# Shaping a nanobody around a proline on a cyclic nucleotide-binding domain

A loop proline lies at the heart of this site, offering its nonpolar ring amid short hydrophobic side chains and a border of glutamates. The target is a cyclic nucleotide-binding domain-containing protein from an Acidobacteriota bacterium, and the binder is a nanobody. All structures and outcomes described here are computed, and none has been measured in the laboratory.

Target sequence: MLTVLEKVEILQKVPLFRDVPTESLARIAAIAQEVALEPRKVLYKENAAADTMFVVLEGEISLVANGQERQKLGPHRVAGALALLASTPQPESAVALLPTVALEIDQQEFHDVMADDFNVTRGILRAVIRQMSAESQG

Starting nanobody: EVQLVESGGGLVQPGGSLRLSCVGSGRTDRIYVMGWYRQAPGQEPEFLARIWRTGNTNYADSVKGRFTISRDLAKSTVYLQMDYLKPEDTAVYYCNAVDRKTKSEAWGQGTQVTVSS

This is the structural model for those sequences.
Amino acid sequence: MLTVLEKVEILQKVPLFRDVPTESLARIAAIAQEVALEPRKVLYKENAAADTMFVVLEGEISLVANGQERQKLGPHRVAGALALLASTPQPESAVALLPTVALEIDQQEFHDVMADDFNVTRGILRAVIRQMSAESQG
Amino acid sequence: EVQLVESGGGLVQPGGSLRLSCVGSGRTDRIYVMGWYRQAPGQEPEFLARIWRTGNTNYADSVKGRFTISRDLAKSTVYLQMDYLKPEDTAVYYCNAVDRKTKSEAWGQGTQVTVSS
């Protein structure tokens, strides 16, 4: 079982949280629950409501749309973040490929953290904008 | 590469207990998860239990409450404590490890467990 400090150290390595101050990451760590996922476990399905997101600690998650694998996510990558933030249906199914441990974060709890700590919201916005800028240039 | 060696199998009466050990050697620094499977003659391999380097564990429903996985990181060893053994637990028990970098699996040669009166 990871401590809050250990969870913060992991979250610091996640690109989505790169610009979130350490104190604010502790609030995210406090709502993050460790889950162990067997191979072939479906975390969520394409077009389902965006109720959760998963930060990979160890293992690998496949993102699948229309029967085709779009991406594989290893440690420190996040499944389901954009749909969770936008409250839109998931664009892809997420399936564990290997024995996987992740941090599961509930949508409502995460939205509450964002509402209570603008440094979380600002850090995430900066990360999303940075990603959007990189995609348009490249 | 990682080499895995199981031990601790044997003949035991129904209701008895055994503790299996799996000692890893070689590139154990890249192993993120280790686990136990079993296979009886003519059957598909069955997952039993797994332990991640983080300390998280997972168990098959068939053995939950009777089997306990544990580890000693300093010795690169994983254990399977098996209690209240039944004749249907008779099988060859295999240790498994997954390399975080290559994603490949390593398997031991197995240890026989026989539960019989």
């Amino acid at each position: 079982m990871l401590t809050v400090l250990e969870k913060v150290e992991i979250l610091q390595k996640v690109p989505l949280f790169r610009d979130v101050p350490t104190e604010s990451l502790a609030r995210i760590a406090a709502i993050a629950q460790e889950v162990a996922l067997e191979p072939r476990k479906v975390l969520y399905k394409e077009n389902a409501a965006a109720d959760t997101m998963f930060v990979v600690l160890e293992g690998e998650i496949s993102l699948v749309a229309n029967g085709q694998e779009r991406q594989k996510l290893g440690p420190h990558r996040v499944a389901g973040a954009l749909a969770l933030l936008a409250s839109t249906p998931q664009p892809e199914s997420a399936v564990a490929l290997l024995p996987t441990v992740a941090l599961e974060i509930d949508q409502q709890e995460f939205h509450d953290v964002m509402a209570d700590d603008f440094n979380v919201t600002r850090g995430i916005l900066r990360a999303v904008i940075r990603q959007m800028s990189a995609e348009s240039q490249g | 590469e990682v080499q895995l060696v199981e031990s601790g199998g044997g003949l035991v009466q129904p209701g008895g207990s055994l503790r299996l050990s799996c000692v890893g050697s070689g590139r154990t620094d890249r192993i993120y998860v280790m686990g136990w499977y079993r296979q009886a003659p003519g059957q598909e391999p069955e997952f039993l239990a797994r332990i991640w380097r983080t300390g998280n564990t997972n168990y098959a429903d068939s053995v939950k409450g009777r089997f306990t996985i544990s580890r000693d990181l300093a010795k690169s060893t994983v254990y399977l404590q098996m209690d209240y053994l039944k004749p249907e637990d008779t099988a060859v028990y295999y240790c498994n490890a997954v390399d975080r970098k290559t994603k490949s699996e390593a398997w031991g040669q197995g240890t026989q467990v026989t539960v019989s009166s």

Numbering runs sequentially along each chain and follows no antibody convention. The proline is the target's P99, with L98, T100 and V101 beside it. Nearby are a stretch from E34 to P39 and another comprising E58, G59 and E60.

The binder approaches P99 with Y32 and V33 from CDR1 and with R50 and W52 from CDR2, while its basic residues pair with the glutamates. Each round edits the working design, the best so far, and is judged against it. Edited residues always belong to the binder.

## Round 1: R50Y/T54E

Both edits lie in CDR2. R50 forms a salt bridge with the target's E38 and rests on P99, while T54 only grazes the target's M1 and V101.

The variant is neither a better nor a poorer predicted binder to any clear degree, and the working design stays. Y50 lies against the target's E38, P39 and P99, and E54 finds no lasting partner. Among other shifts, the binder's N58 trades its hydrogen bond to E38 for contact with A36. The ring's packing may offset the missing salt bridge, which suggests that this charge pair is dispensable.

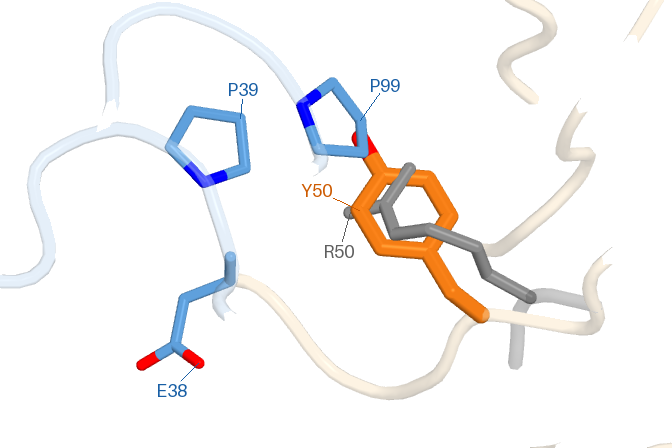
R50Y beside the target's E38, P39 and P99, with the old side chain in gray, the new one in orange and target residues in blue. Dashes in these pictures mark polar contacts in a single prediction; the discussion ignores those that don't recur across predictions.

## Round 2: R50E/T57V

This pair reverses the charge of R50, the partner of the target's E38, and removes the hydroxyl from T57, a CDR2 residue that brushes the target's A36.

The result is a far poorer predicted binder and is dropped. It has no reliable placement on the target, so new contacts cannot be read. Repulsion between E50 and E38 is a plausible cause, although T57V may contribute.

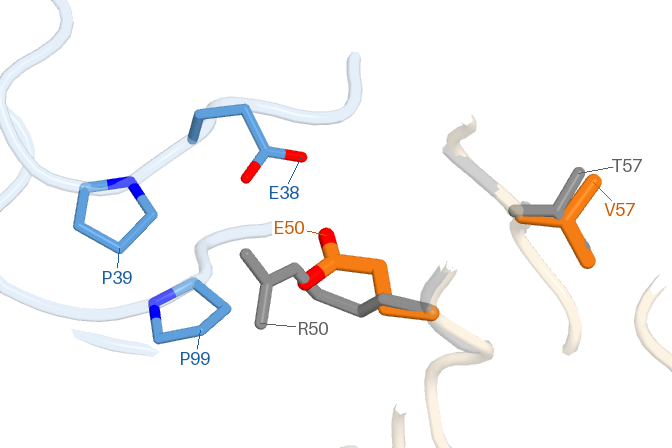
R50E/T57V overlaid on the earlier design's pose, near the target's E38, P39 and P99.

## Round 3: Y32M/W52Y/K103H

The binder's Y32 lies against the target's E58 and G59 and hydrogen-bonds to the backbone of P99. W52 covers the target's A36, P99, T100 and V101. In CDR3, K103 makes a salt bridge with the target's E60 and leans on L98.

Together the edits give a much poorer predicted binder, with no dependable docking, and none is kept. Methionine lacks tyrosine's ring and hydroxyl, Y52 brings a polar group to a largely nonpolar patch, and histidine is mostly uncharged. Any of these could matter.

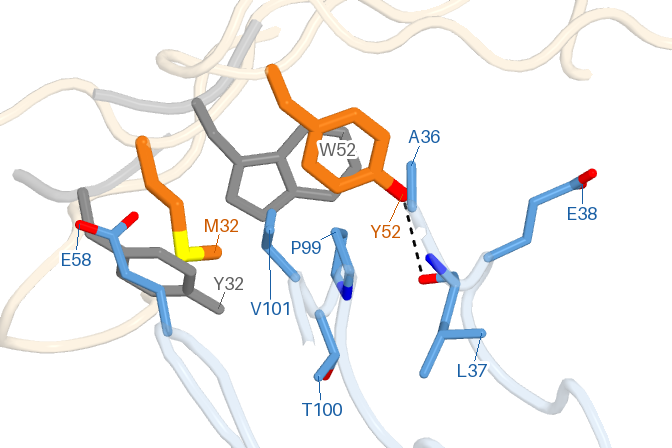
W52Y and Y32M with the target's A36, L37, E38, E58 and P99 through V101.

## Round 4: V33M/W52T

V33 and W52 both touch the target's P99, with the tryptophan extending over A36, T100 and V101.

This variant is also a far poorer predicted binder and is set aside. Its position on the target is uncertain. Threonine is probably too small to replace the aromatic cover, and the longer methionine may fit badly beside the proline.

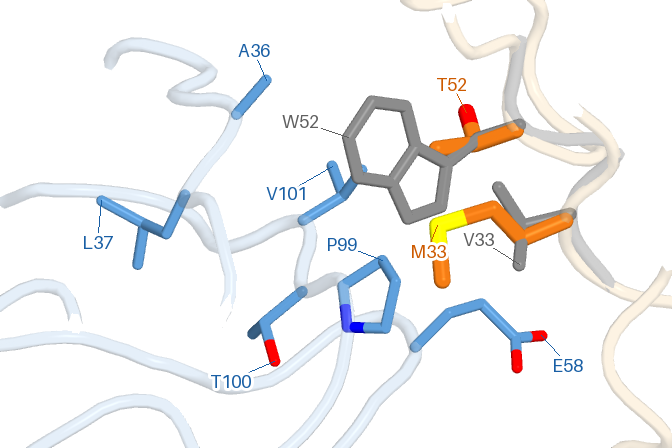
W52T/V33M superimposed on the earlier pose, with the target's A36, L37, E58 and P99 through V101.

## Round 5: Y32L/R50H

These edits act on two neighbors of the target's P99. Y32 hydrogen-bonds to its backbone while touching E58 and G59, and R50 touches its ring while pairing with E38.

A far poorer predicted binder emerges, without a trustworthy pose, so the working design is unchanged. Leucine may be a poor substitute for tyrosine's flat, polar-tipped ring. The effect of histidine cannot be separated from that loss.

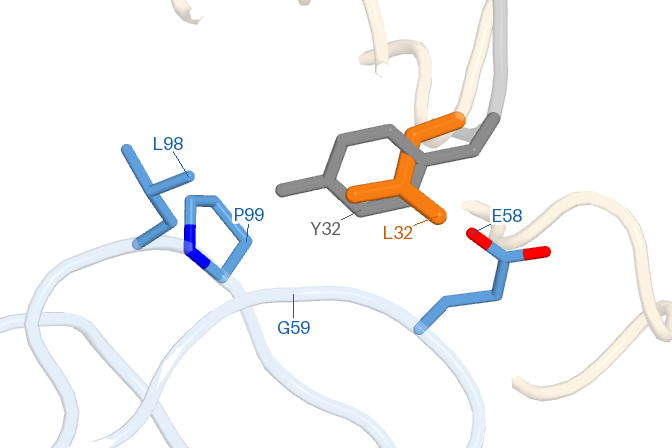
Y32L placed on the earlier pose, beside the target's E58, G59, L98 and P99.

## Round 6: V33I/R50K/R100H

V33 rests on the target's P99, R50 contacts P99 and E38, and R100 in CDR3 forms a salt bridge with the target's E58.

Although isoleucine and lysine are chemically conservative choices, the variant is a much poorer predicted binder and is discarded. No convincing complex is found. Extra bulk at position 33 could crowd the proline, but the contacts do not identify a cause.

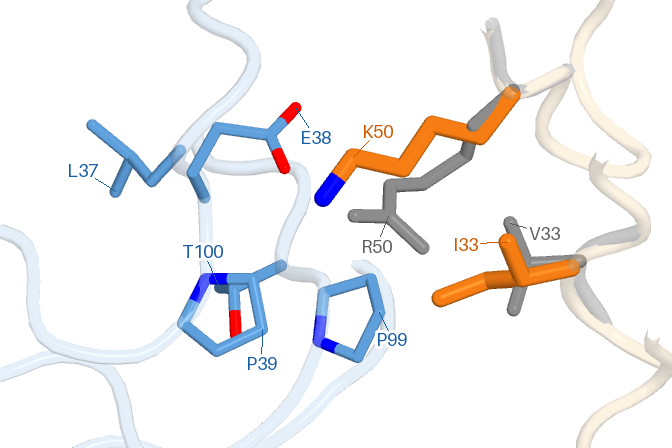
R50K and V33I overlaid on the earlier pose, with the target's L37, E38, P39, P99 and T100.

## Round 7: Y32I/T57Y

A branched aliphatic side chain replaces Y32, which meets the target's E58, G59 and P99 backbone. A large ring replaces T57, which hardly reaches the target's A36.

The pair makes a poorer predicted binder, by a plain margin, and is not retained. Its placement is again unreliable. Losing the tyrosine's fit is a reasonable explanation, though added bulk at position 57 is another.

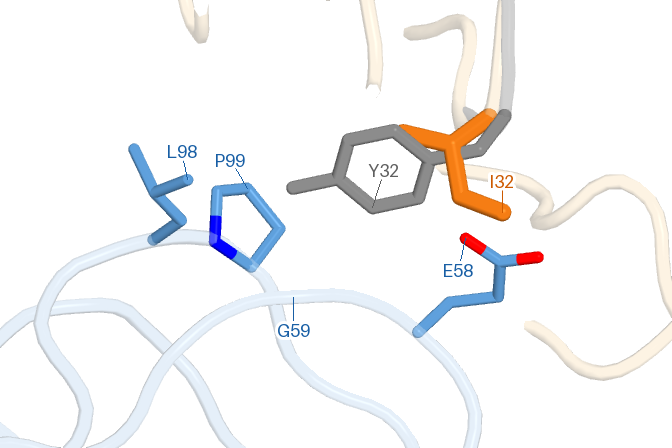
Y32I on the earlier design's pose, next to the target's E58, G59, L98 and P99.

## Round 8: W52L/K103R

W52 spans the target's A36 and P99 through V101, while K103 engages the target's E60 and L98. The edits preserve hydrophobicity at the first position and positive charge at the second.

Even so, this is a far poorer predicted binder, with no well-defined docking, and it is left behind. Hydrophobicity alone may be insufficient at position 52, since leucine offers no flat face to the proline. K103R remains a possible contributor.

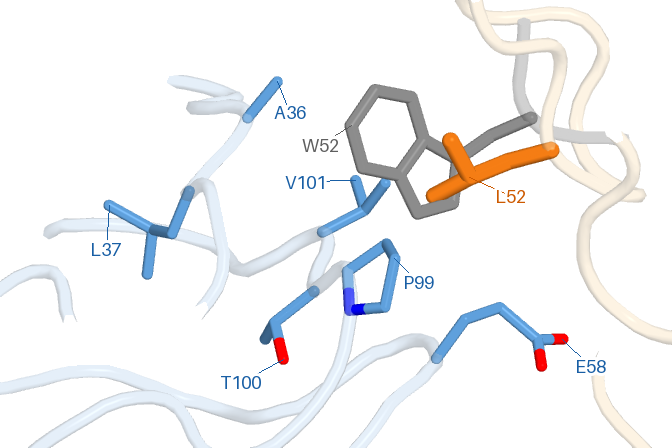
W52L with the target's A36, L37, E58, P99, T100 and V101.

## Round 9: R50T/R53P/N58Y

All these edits fall in CDR2. R50 touches the target's P99 and forms a salt bridge with E38, R53 forms one with the target's E58, and the binder's N58 hydrogen-bonds to E38.

The combination is rejected as a far poorer predicted binder, and it settles into no credible pose. Besides removing a charge pair, proline at position 53 constrains the backbone and could distort the loop next to W52. The other edits cannot be judged separately.

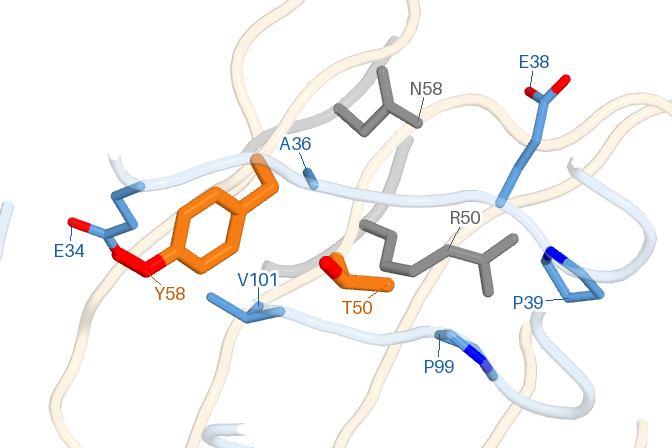
N58Y and R50T with the target's E34, A36, E38, P39, P99 and V101.

## Round 10: W52L/N58Y

Here leucine replaces W52 over the target's A36 and P99 through V101, and tyrosine replaces N58, the hydrogen-bond partner of the target's E38.

Once more the variant is a much poorer predicted binder, lacks a reliable placement and is dropped. Both W52L variants fare badly, which is consistent with a need for an aromatic ring. However, both N58Y variants do too, so neither edit is isolated.

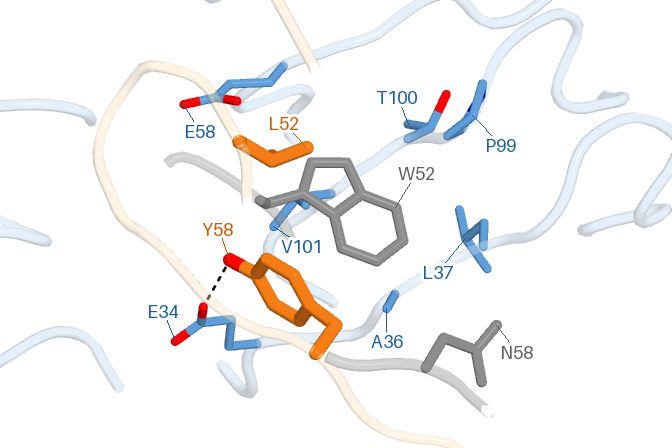
W52L/N58Y among the target's E34, A36, L37, E58 and P99 through V101.

## Round 11: Y32H/R100L

Both original residues engage the target's E58. R100 forms a salt bridge with it, and Y32 lies against it while also contacting G59 and the P99 backbone.

The edits yield a far poorer predicted binder whose pose is unresolved, and the working design stands. Histidine keeps a ring but has less reach than tyrosine, while leucine puts a nonpolar group near an acid. Disturbing both contacts together may be especially costly.

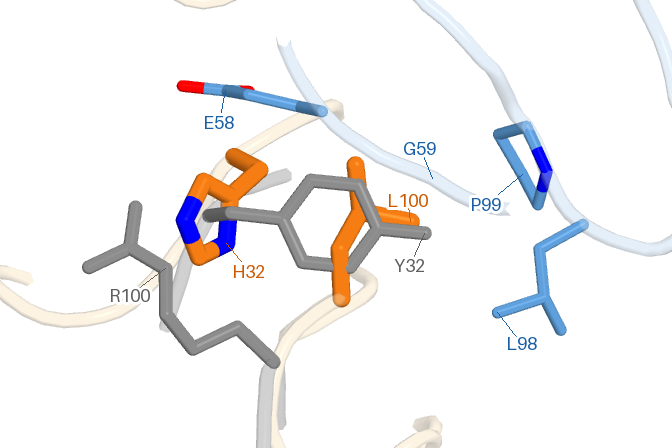
Y32H/R100L with the target's E58, G59, L98 and P99.

## Round 12: Y32N/V33Q/R50K

Y32, V33 and R50 all contact the target's P99. Y32 also meets E58 and G59, and R50 pairs with E38.

This set is a far poorer predicted binder, with no secure docking, and is not carried forward. Polar amides in CDR1 probably cover the proline less well than the original side chains. Every replacement of Y32 has now accompanied a decline, though always alongside other edits.

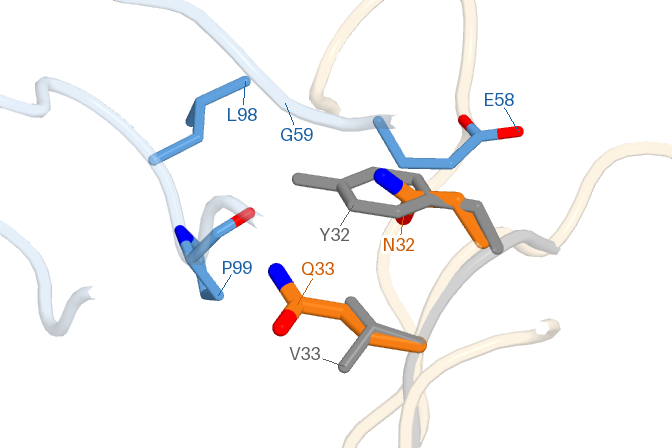
Y32N and V33Q laid over the earlier pose, with the target's E58, G59, L98 and P99.

## Round 13: W52F/N56I

W52 covers the target's A36, P99, T100 and V101. Farther along CDR2, N56 hydrogen-bonds to the target's E34 and touches V101.

The variant is a better predicted binder and becomes the working design. F52 keeps P99, T100 and V101 but releases A36, which the binder's N58 now touches as it loses its hydrogen bond to E38. I56 lies against E34 and V101.

Phenylalanine plausibly supplies the flat face that leucine and threonine lack, without tyrosine's hydroxyl. Isoleucine is also a natural neighbor for a valine, so the credit belongs to the pair.

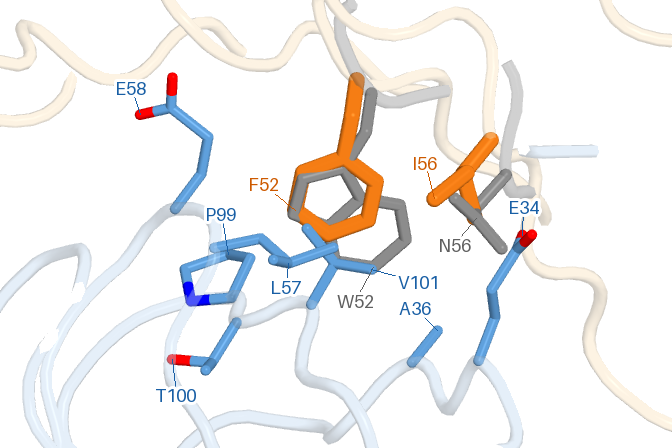
W52F/N56I with the target's E34, A36, L57, E58 and P99 through V101.

## Round 14: R50S/R100A

Two arginines give way to small residues. R50 still pairs with the target's E38 and rests on P99, whereas R100 makes only glancing contact with E58 in this working design.

The outcome is a far better predicted binder, and both edits are adopted. S50 just brushes P99, and A100 has no persistent contact. The new contacts appear elsewhere: the binder's framework residues Y37 and F47 reach the target's P39, and K103 reaches G59.

Removing the long arginine at position 50 may let the framework settle closer, outweighing the lost salt bridge. Size cannot be the whole explanation, since the tyrosine variant was neutral and the threonine variant fared badly, each with different companion edits. R100A may also play a part.

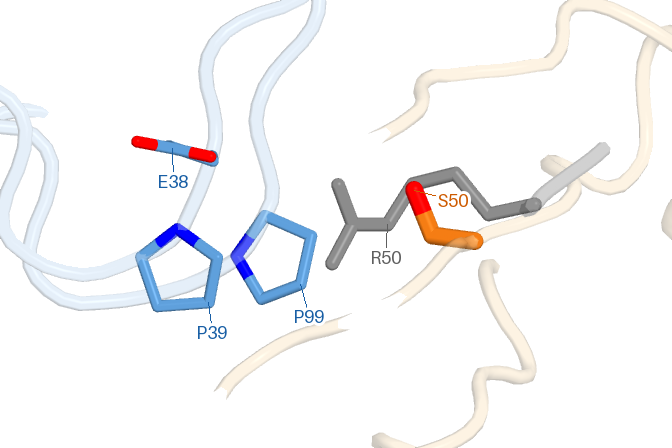
R50S beside the target's E38, P39 and P99.

## Round 15: N58I/A100R/S104E

The binder's N58 now rests on the target's A36. In CDR3, neither A100 nor S104 holds a steady contact with the target.

These edits produce a better predicted binder and enter the working design. I58 extends along the target's A36, L37 and E38, and the restored R100 lies against E58 and forms a salt bridge with it. E104 stays unengaged. S50 settles onto P99, while the binder's Y37 leaves P39 and I56 leaves E34.

Isoleucine seems to fit this strand where the larger tyrosine may not, and the renewed charge pair probably helps. The contacts suggest no role for E104.

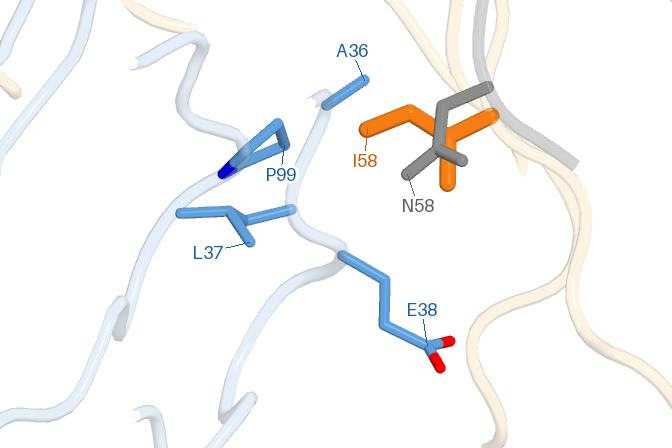
N58I with the target's A36, L37, E38 and P99.

## The resulting design

The best design overall is that of round 15, a far better predicted binder than the start, with a confidently modelled interface. It carries R50S/W52F/N56I/N58I/S104E, with position 100 back to arginine.

Final nanobody: EVQLVESGGGLVQPGGSLRLSCVGSGRTDRIYVMGWYRQAPGQEPEFLASIFRTGITIYADSVKGRFTISRDLAKSTVYLQMDYLKPEDTAVYYCNAVDRKTKEEAWGQGTQVTVSS

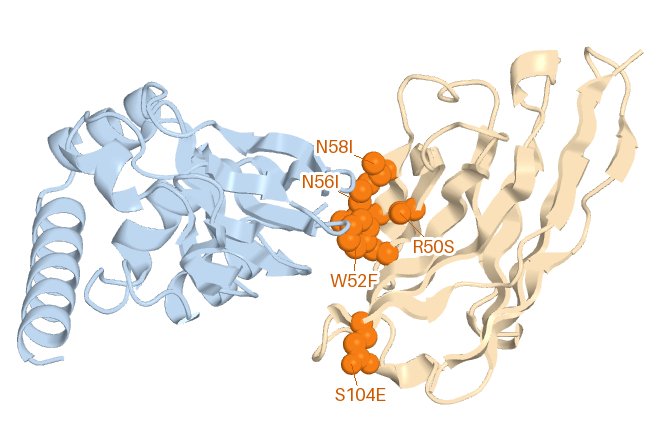
The whole final complex, with the target in pale blue, the binder in pale orange and side chains that differ from the start as orange spheres.

## What this target wants from a binder

The predictions favor close, largely nonpolar coverage of the target's P99. On the binder, that means tyrosine at 32 for contact with E58, G59 and the proline's backbone, compact valine at 33, small serine at 50 and phenylalanine at 52. Around this core they favor branched hydrophobic residues, with I56 on the target's V101 and I58 along A36 to E38. Framework F47 covers the target's E38 and P39, and the binder's V98, K103 and E105 gather around L98.

Charge pairing appears useful in selected places. The binder's R100 pairs with the target's E58, but the best design does without the original salt bridge to E38 and the hydrogen bonds to E34 and E38.

The predictions argue against replacing Y32, enlarging V33, or putting a nonaromatic residue or tyrosine at 52. They also discourage an acid at 50, proline at 53 and tyrosine at 58. Because every round combines edits, these cautions are inferences about positions that were never tested alone.